The target is a STAS domain-containing protein from Dyella.

Target sequence: MAPSKTGEFRVTSEVPDTVSVTGALNFATAANALVAMRTAFAAHDRHTLDLSGVTLCDSAGLACLLAALSEADQGGLRIAVRHVPAGMQALAQVCGVESFLH

Starting minibinder: SKEEIARRLESMLELFDELWEVAASPDPAARREFLRRARANDLGFGDAVEAIEENPDLLSAAQREENKAIVHKVFARRLKELAA

The two are predicted to dock like this:
Amino acid sequence: MAPSKTGEFRVTSEVPDTVSVTGALNFATAANALVAMRTAFAAHDRHTLDLSGVTLCDSAGLACLLAALSEADQGGLRIAVRHVPAGMQALAQVCGVESFLH
Amino acid sequence: SKEEIARRLESMLELFDELWEVAASPDPAARREFLRRARANDLGFGDAVEAIEENPDLLSAAQREENKAIVHKVFARRLKELAA
């Protein structure tokens, strides 16, 4: 629907093997989004993270994403990331962490 | 280069630590200088500053600290790896 502004996001698991994030993945949502992604990965063996619905992103959102992926990997779950927003891709390149998003 | 990446990560951590104090400050010169520093390192903080300026209570103190902890955990680790 309409993209969320600063403080709204959703994490859903309705598509098989996929965790989907919609809305803001930024400084306002980072801690809550990390918990939600962690919970979604723990509840099911999901191997894909779909970011196509992310409308706002920044460095805190990137950190949250990287933390969630690292935690899943430490638990033995490799997650493929799909549809990374262009702004987040650029920021990951500037920060030297692009390899973690493929 | 590794040096440029490290500089940007250090700047990101410093800016993120200062974000709430600067954005909630009544002094617009402090906000302008903050944003100038961010742009010099290709870091975007404009939306965050604007959102906090509009609503200084957007996040609780606990949520702010939790966000800082996440950012530091991820990017301080990357700084350490770049130095190795």

All structures and effects described here come from computation, not from experiment.

Q: In the starting binder, F16 rests against target F27 and A60, L43 grazes target L91, and I70 lies against target A31, L34 and A63. What does F16M+L43M+I70Y do?

A: Predicted binding is far weaker, and the variant cannot be placed reliably on the target. Tyrosine may be too bulky for the site that I70 fills, but the step does not separate the three replacements.

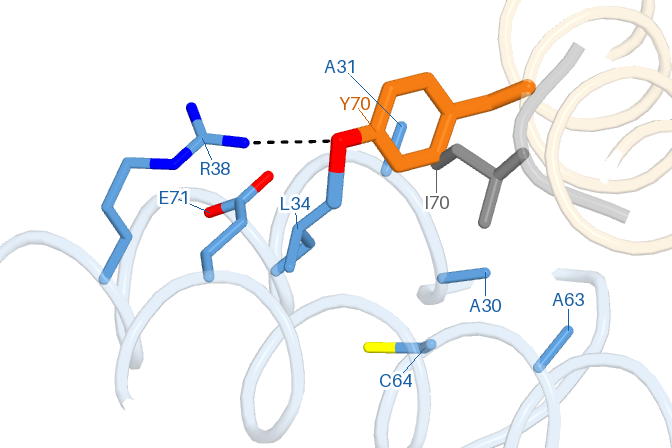
I70Y near target A31, L34 and A63, with the old side chain gray, the new one orange and target residues blue. The close-ups each come from a single predicted structure, whose polar contacts are dashed; the text counts only contacts that most of the models share.

Q: Binder W20 touches target F27, N41 has no steady partner, and V74, in helix 4, meets target A63, L66 and A67. How does W20V+N41M+V74L fare?

A: It brings a large predicted loss, with no dependable binding arrangement. Less cover for target F27 or a poor fit at binder position 74 could be responsible.

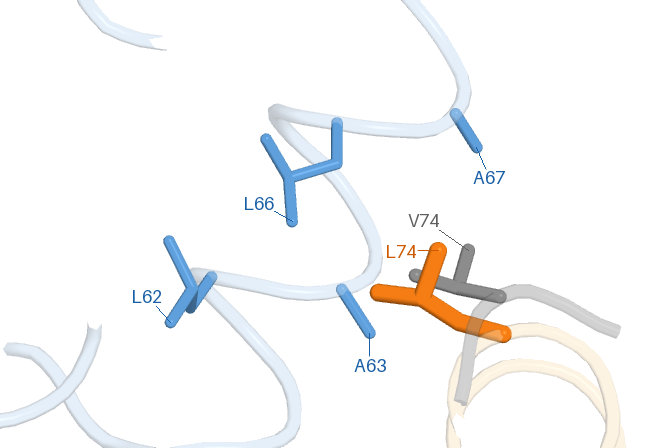
V74L beside target L62, A63, L66 and A67.

Q: A48, in binder helix 3, sits against the ring of target F27. What follows from A48F?

A: The variant is predicted to bind much more weakly. F48 reaches target F27 and A28, and contacts appear elsewhere, but binder I52 loses touch with F27. A second ring probably crowds the side chains around F27, so added contacts need not mean a better fit.

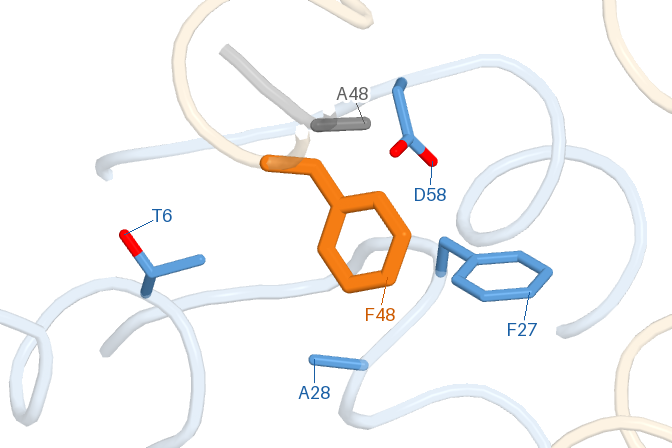
A48F with target T6, F27, A28 and D58.

Q: One helical turn along, binder A51 also touches target F27. What is the effect of A51V?

A: This replacement is expected to reduce affinity. Valine keeps the F27 contact, and binder L58 gains one with target A28, so the contacts do not explain the loss. Valine branches close to the backbone and generally suits a helix less well than alanine, which may matter here.

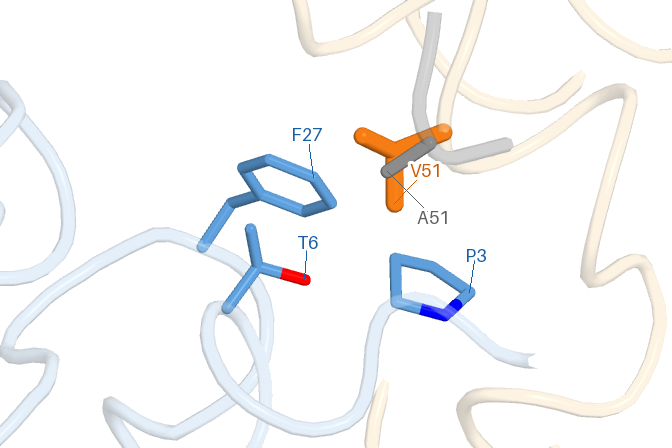
A51V near target P3, T6 and F27.

Q: In binder helix 4, N67 hydrogen-bonds to the backbone of target F27 and A31, and E66 brushes A31. Binder loop residue D57 has no regular contact. What comes of D57G+E66A+N67S?

A: A large predicted loss follows. S67 keeps the bond to F27 but not the one to A31, while binder I5 leaves target C95. Serine is plausibly too short to bridge both backbone sites, though the other replacements may contribute.

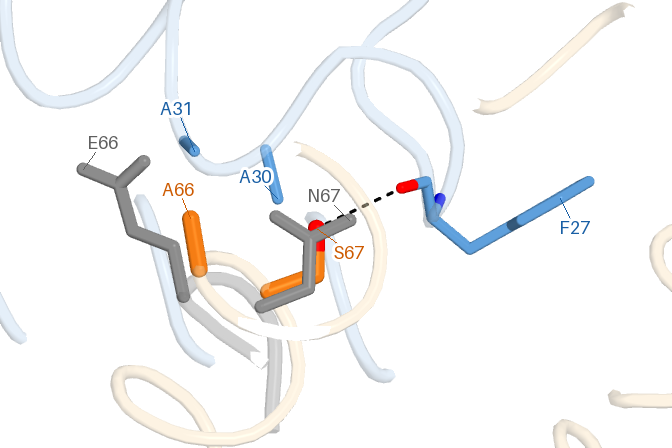
N67S and E66A beside target F27, A30 and A31.

Q: What if that same backbone-bonding asparagine is changed alone, by N67K?

A: Predicted binding is much weaker, and no trustworthy complex emerges. Asparagine's compact amide can both donate and accept hydrogen bonds, whereas lysine is long, charged and only a donor. Together with the serine variant, this suggests that the site depends on the amide's reach and geometry.

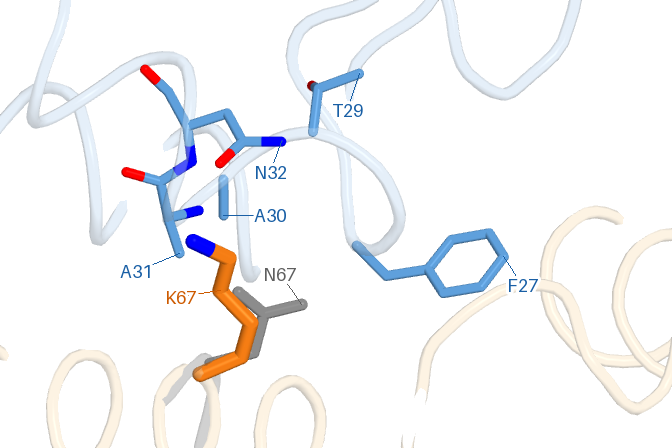
N67K laid onto the earlier design's pose, near target F27, A30 and A31.

Q: Binder V71, a turn further along helix 4, rests on target A60. How does V71K compare?

A: It is expected to hurt affinity greatly, and the binder's position becomes uncertain. The likely cause is that a long, charged side chain replaces a small nonpolar one in a close contact, where it has little room or access to water.

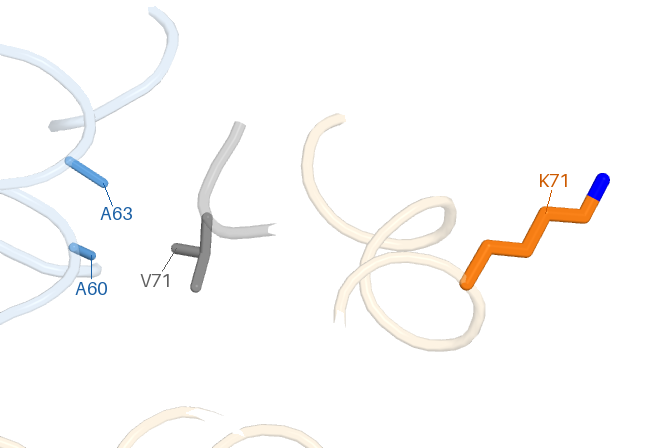
V71K laid onto the earlier design's pose, with target A60 and A63.

Q: Binder V74 faces A63, L66 and A67 on a target helix. What happens with V74I?

A: The predicted loss is large, with no reliable placement on the target. Isoleucine adds just one carbon, so the two helices appear to meet with little space to spare. That would also fit the earlier variant carrying V74L.

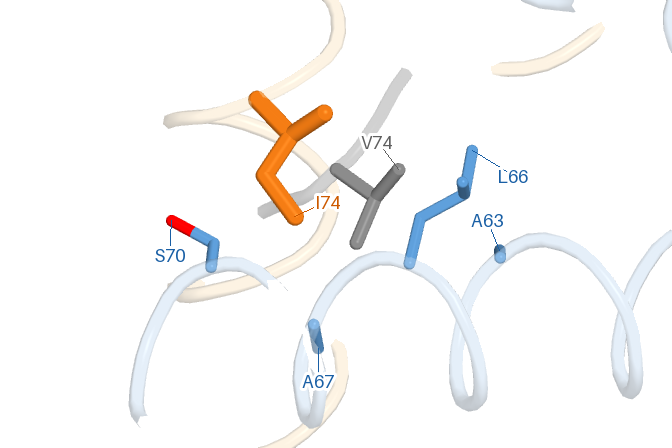
V74I facing target A63, L66, A67 and S70.

Q: Next door, binder F75 lies against target L62, A63 and L66. What does F75W do?

A: The variant is predicted to bind more tightly and replaces the starting binder as the best design so far. W75 keeps those contacts, extends to target C95 and V97, and hydrogen-bonds to the backbone of target S59. Binder L19 and I70 also pick up target F27 and C64, respectively. The larger ring probably fills this nonpolar pocket more completely, and its NH offers a donor that phenylalanine lacks.

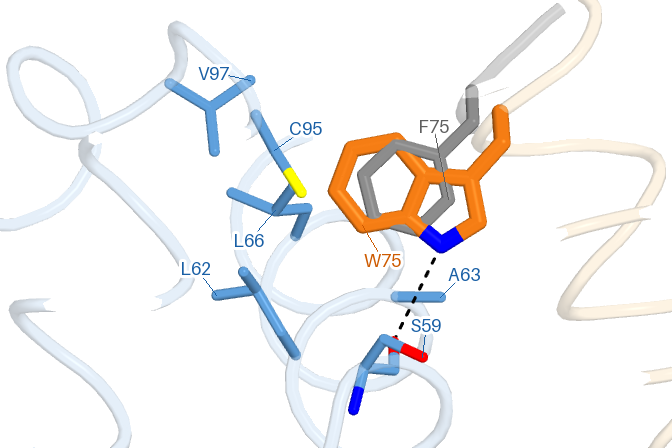
F75W among target S59, L62, A63, L66, C95 and V97.

Q: With W75 in place, binder R8 touches target V94, F45 grazes target S59, and R78 lies on target V97 while bonding to the backbone of G96. How does R8P+F45Y+R78V fare?

A: Predicted binding is far weaker, and the complex cannot be modelled with confidence. Proline may disrupt helix 1, and valine cannot make arginine's side-chain hydrogen bond, but neither effect is tested alone.

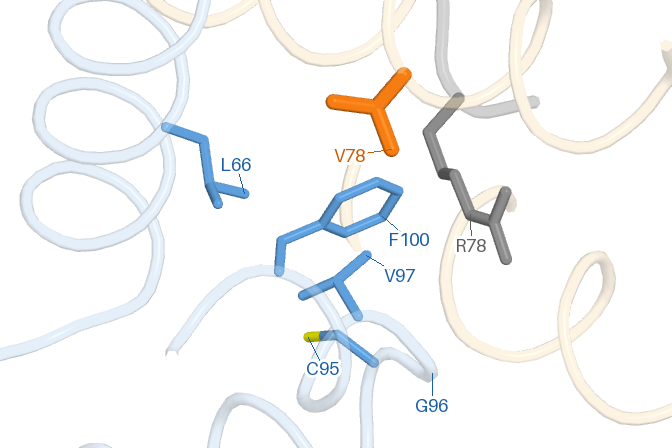
R78V near target G96, V97 and F100.

Q: Binder L9 touches target C95, I70 meets target A31, L34, A63 and C64, and W75 occupies the pocket by target S59. What results from L9M+I70V+W75F?

A: The step is expected to reduce affinity sharply and yields no dependable structure. Returning to phenylalanine removes the ring NH. Since the starting binder formed a defined interface with F75, however, L9M or the shorter V70 probably adds to the damage.

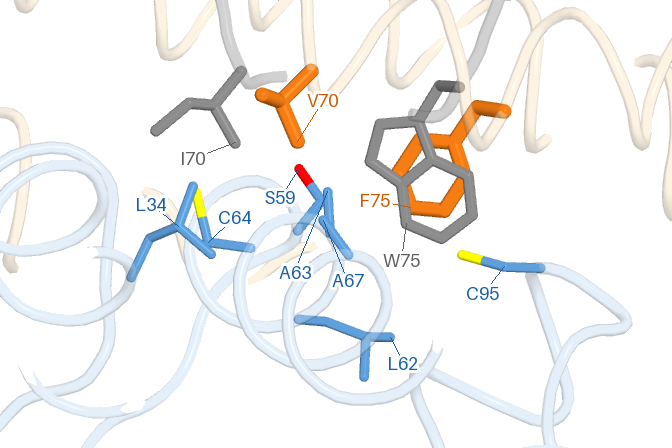
W75F and I70V with target L34, S59, A63, C64 and C95.

Q: Binder L9 contacts target C95, while in helix 3 F45 skims target S59 and I52 touches target F27. What does L9I+F45L+I52L bring?

A: It brings a predicted gain, and all three replacements join W75 in the best design so far. I9 and L52 keep their partners, and L45 settles against target D58. Binder D42 now hydrogen-bonds to the side chain and backbone of target S59, M12 reaches target C95, and A51 trades target F27 for T6. The smaller residue at 45 may let the D42 loop approach, although no single replacement can be credited.

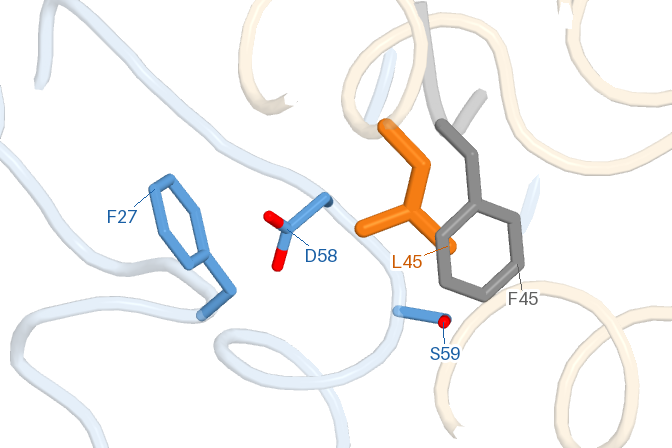
F45L beside target F27, D58 and S59.

Q: In this design, binder L43, at the start of helix 3, makes no lasting contact with the target. What is the effect of L43F?

A: Predicted binding is weaker. F43 forms a backbone-to-backbone hydrogen bond with target S59 and no contacts are lost, so the contacts leave the result unexplained.

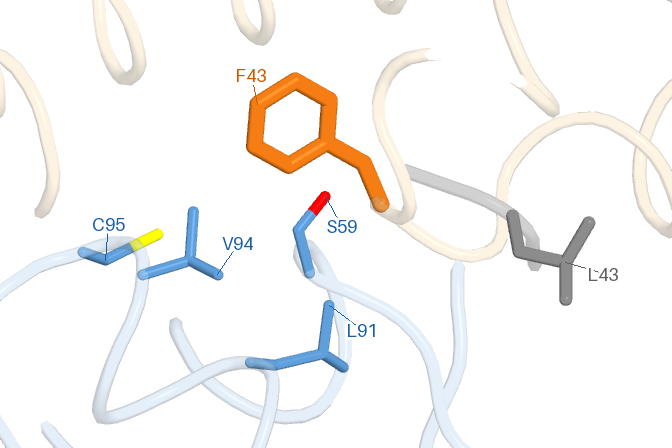
L43F near target S59, L91, V94 and C95, with the old binder laid onto the new pose.

Q: Binder F16 lies on target F27 and A60, A51 touches target T6, and R64 has no steady partner. How does F16Y+A51L+R64I compare?

A: It is predicted to bind far more weakly. Y16 and L51 keep the same partners, but binder L58 loses target T6 and F27, and N67 loses a backbone bond to target A28. Extra bulk at 16 or 51 may disturb the fit around the F27 loop.

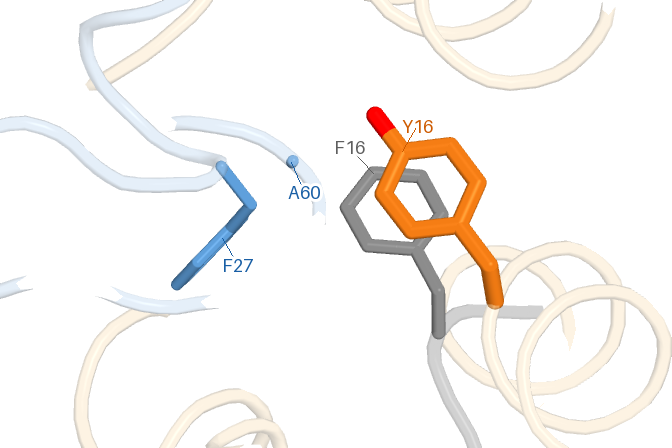
F16Y with target F27 and A60.

Q: Binder N41, in helix 2, now just brushes target L91. What happens with N41S?

A: The result is a large predicted loss. S41 has no steady contact, neighbouring D42 loses its hydrogen bonds to target S59, and binder F16 leaves target F27. New contacts, including a bond from binder R77 to target S70, do not compensate. N41 may act indirectly, by shaping the loop that presents D42.

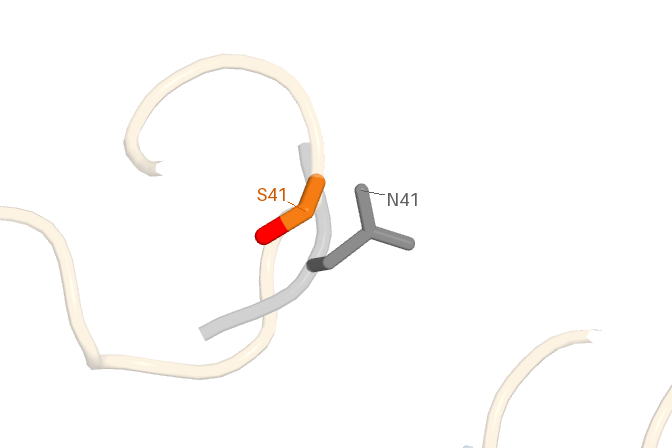
N41S, with no target residue close enough to be drawn.

Q: Binder F16 contacts target F27 and A60, while L43 and A61 have no regular partners. What follows from F16Y+L43F+A61P?

A: The combination is expected to hurt affinity. F43 bonds through its backbone to target S59 and touches V94 and C95, but Y16 only grazes A60, and binder D42 loses its S59 bonds. The new nonpolar contacts apparently do not repay what is given up.

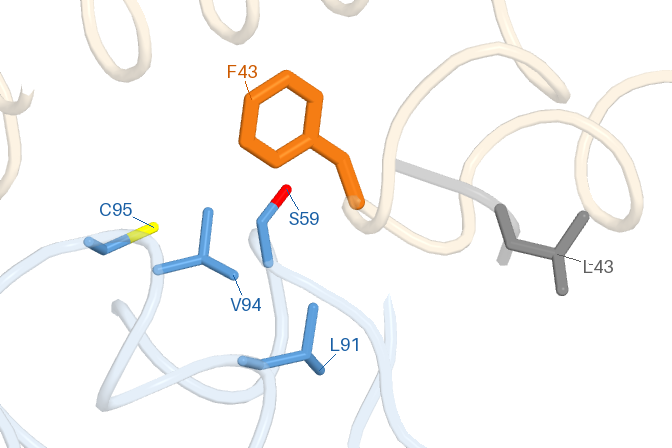
L43F by target S59, V94 and C95, with the old binder laid onto the new pose.

Q: Binder M12 touches target S59 and C95, A51 touches target T6, and V74 meets target A63 and L66. What does M12L+A51W+V74W do?

A: Predicted binding is much weaker. W51 spreads over target T6, F27 and A28, and W74 exchanges A63 for target F100. L12 loses C95, and binder D42 parts from target S59 altogether. The two large rings may prop the surfaces apart.

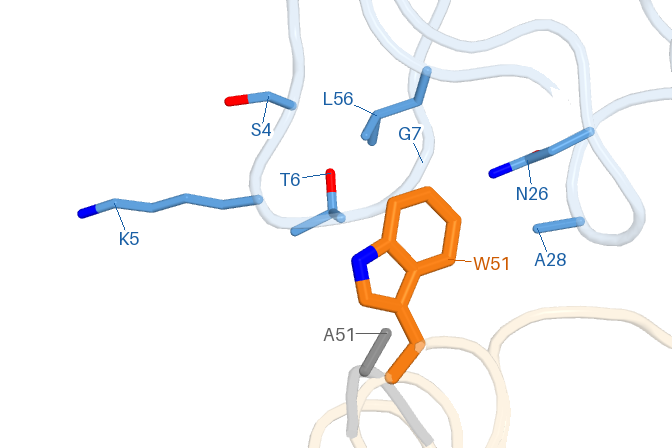
A51W near target T6, G7, N26 and A28.

The best design overall carries L9I+F45L+I52L+F75W. It is predicted to bind far more tightly than the starting binder, and its interface is modelled with confidence.

Final sequence: SKEEIARRIESMLELFDELWEVAASPDPAARREFLRRARANDLGLGDAVEALEENPDLLSAAQREENKAIVHKVWARRLKELAA

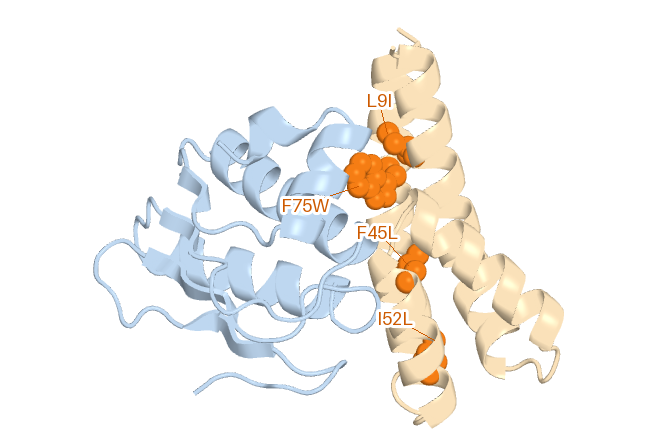
The final complex, with the target pale blue, the binder pale orange and the side chains that differ from the start as orange spheres.

The predictions favor a binder whose helix 4 fits closely against the target helix running from S59 through A67. Tryptophan at binder position 75 is the one replacement shown to help on its own, and it combines nonpolar packing with a bond to the S59 backbone. On the same face, the predictions favor valine at 71 and 74, probably isoleucine at 70, and asparagine at 67 to bond with the backbone of target F27, A28 and A31.

Target F27 is best surrounded by nonpolar binder side chains, here F16, L19, W20, L52 and L58, with small alanines at 48 and nearby 51. Binder I5, I9 and M12 cover target C95. Binder D42 supplies hydrogen bonds to target S59, apparently supported by N41, with L45 alongside on target D58.

The predictions disfavor extra bulk at binder positions 48, 51 and 74, lysine at 67 or 71, phenylalanine at 43 and serine at 41. Enlarging a side chain seems to pay only where the target has room for it and the existing hydrogen bonds survive.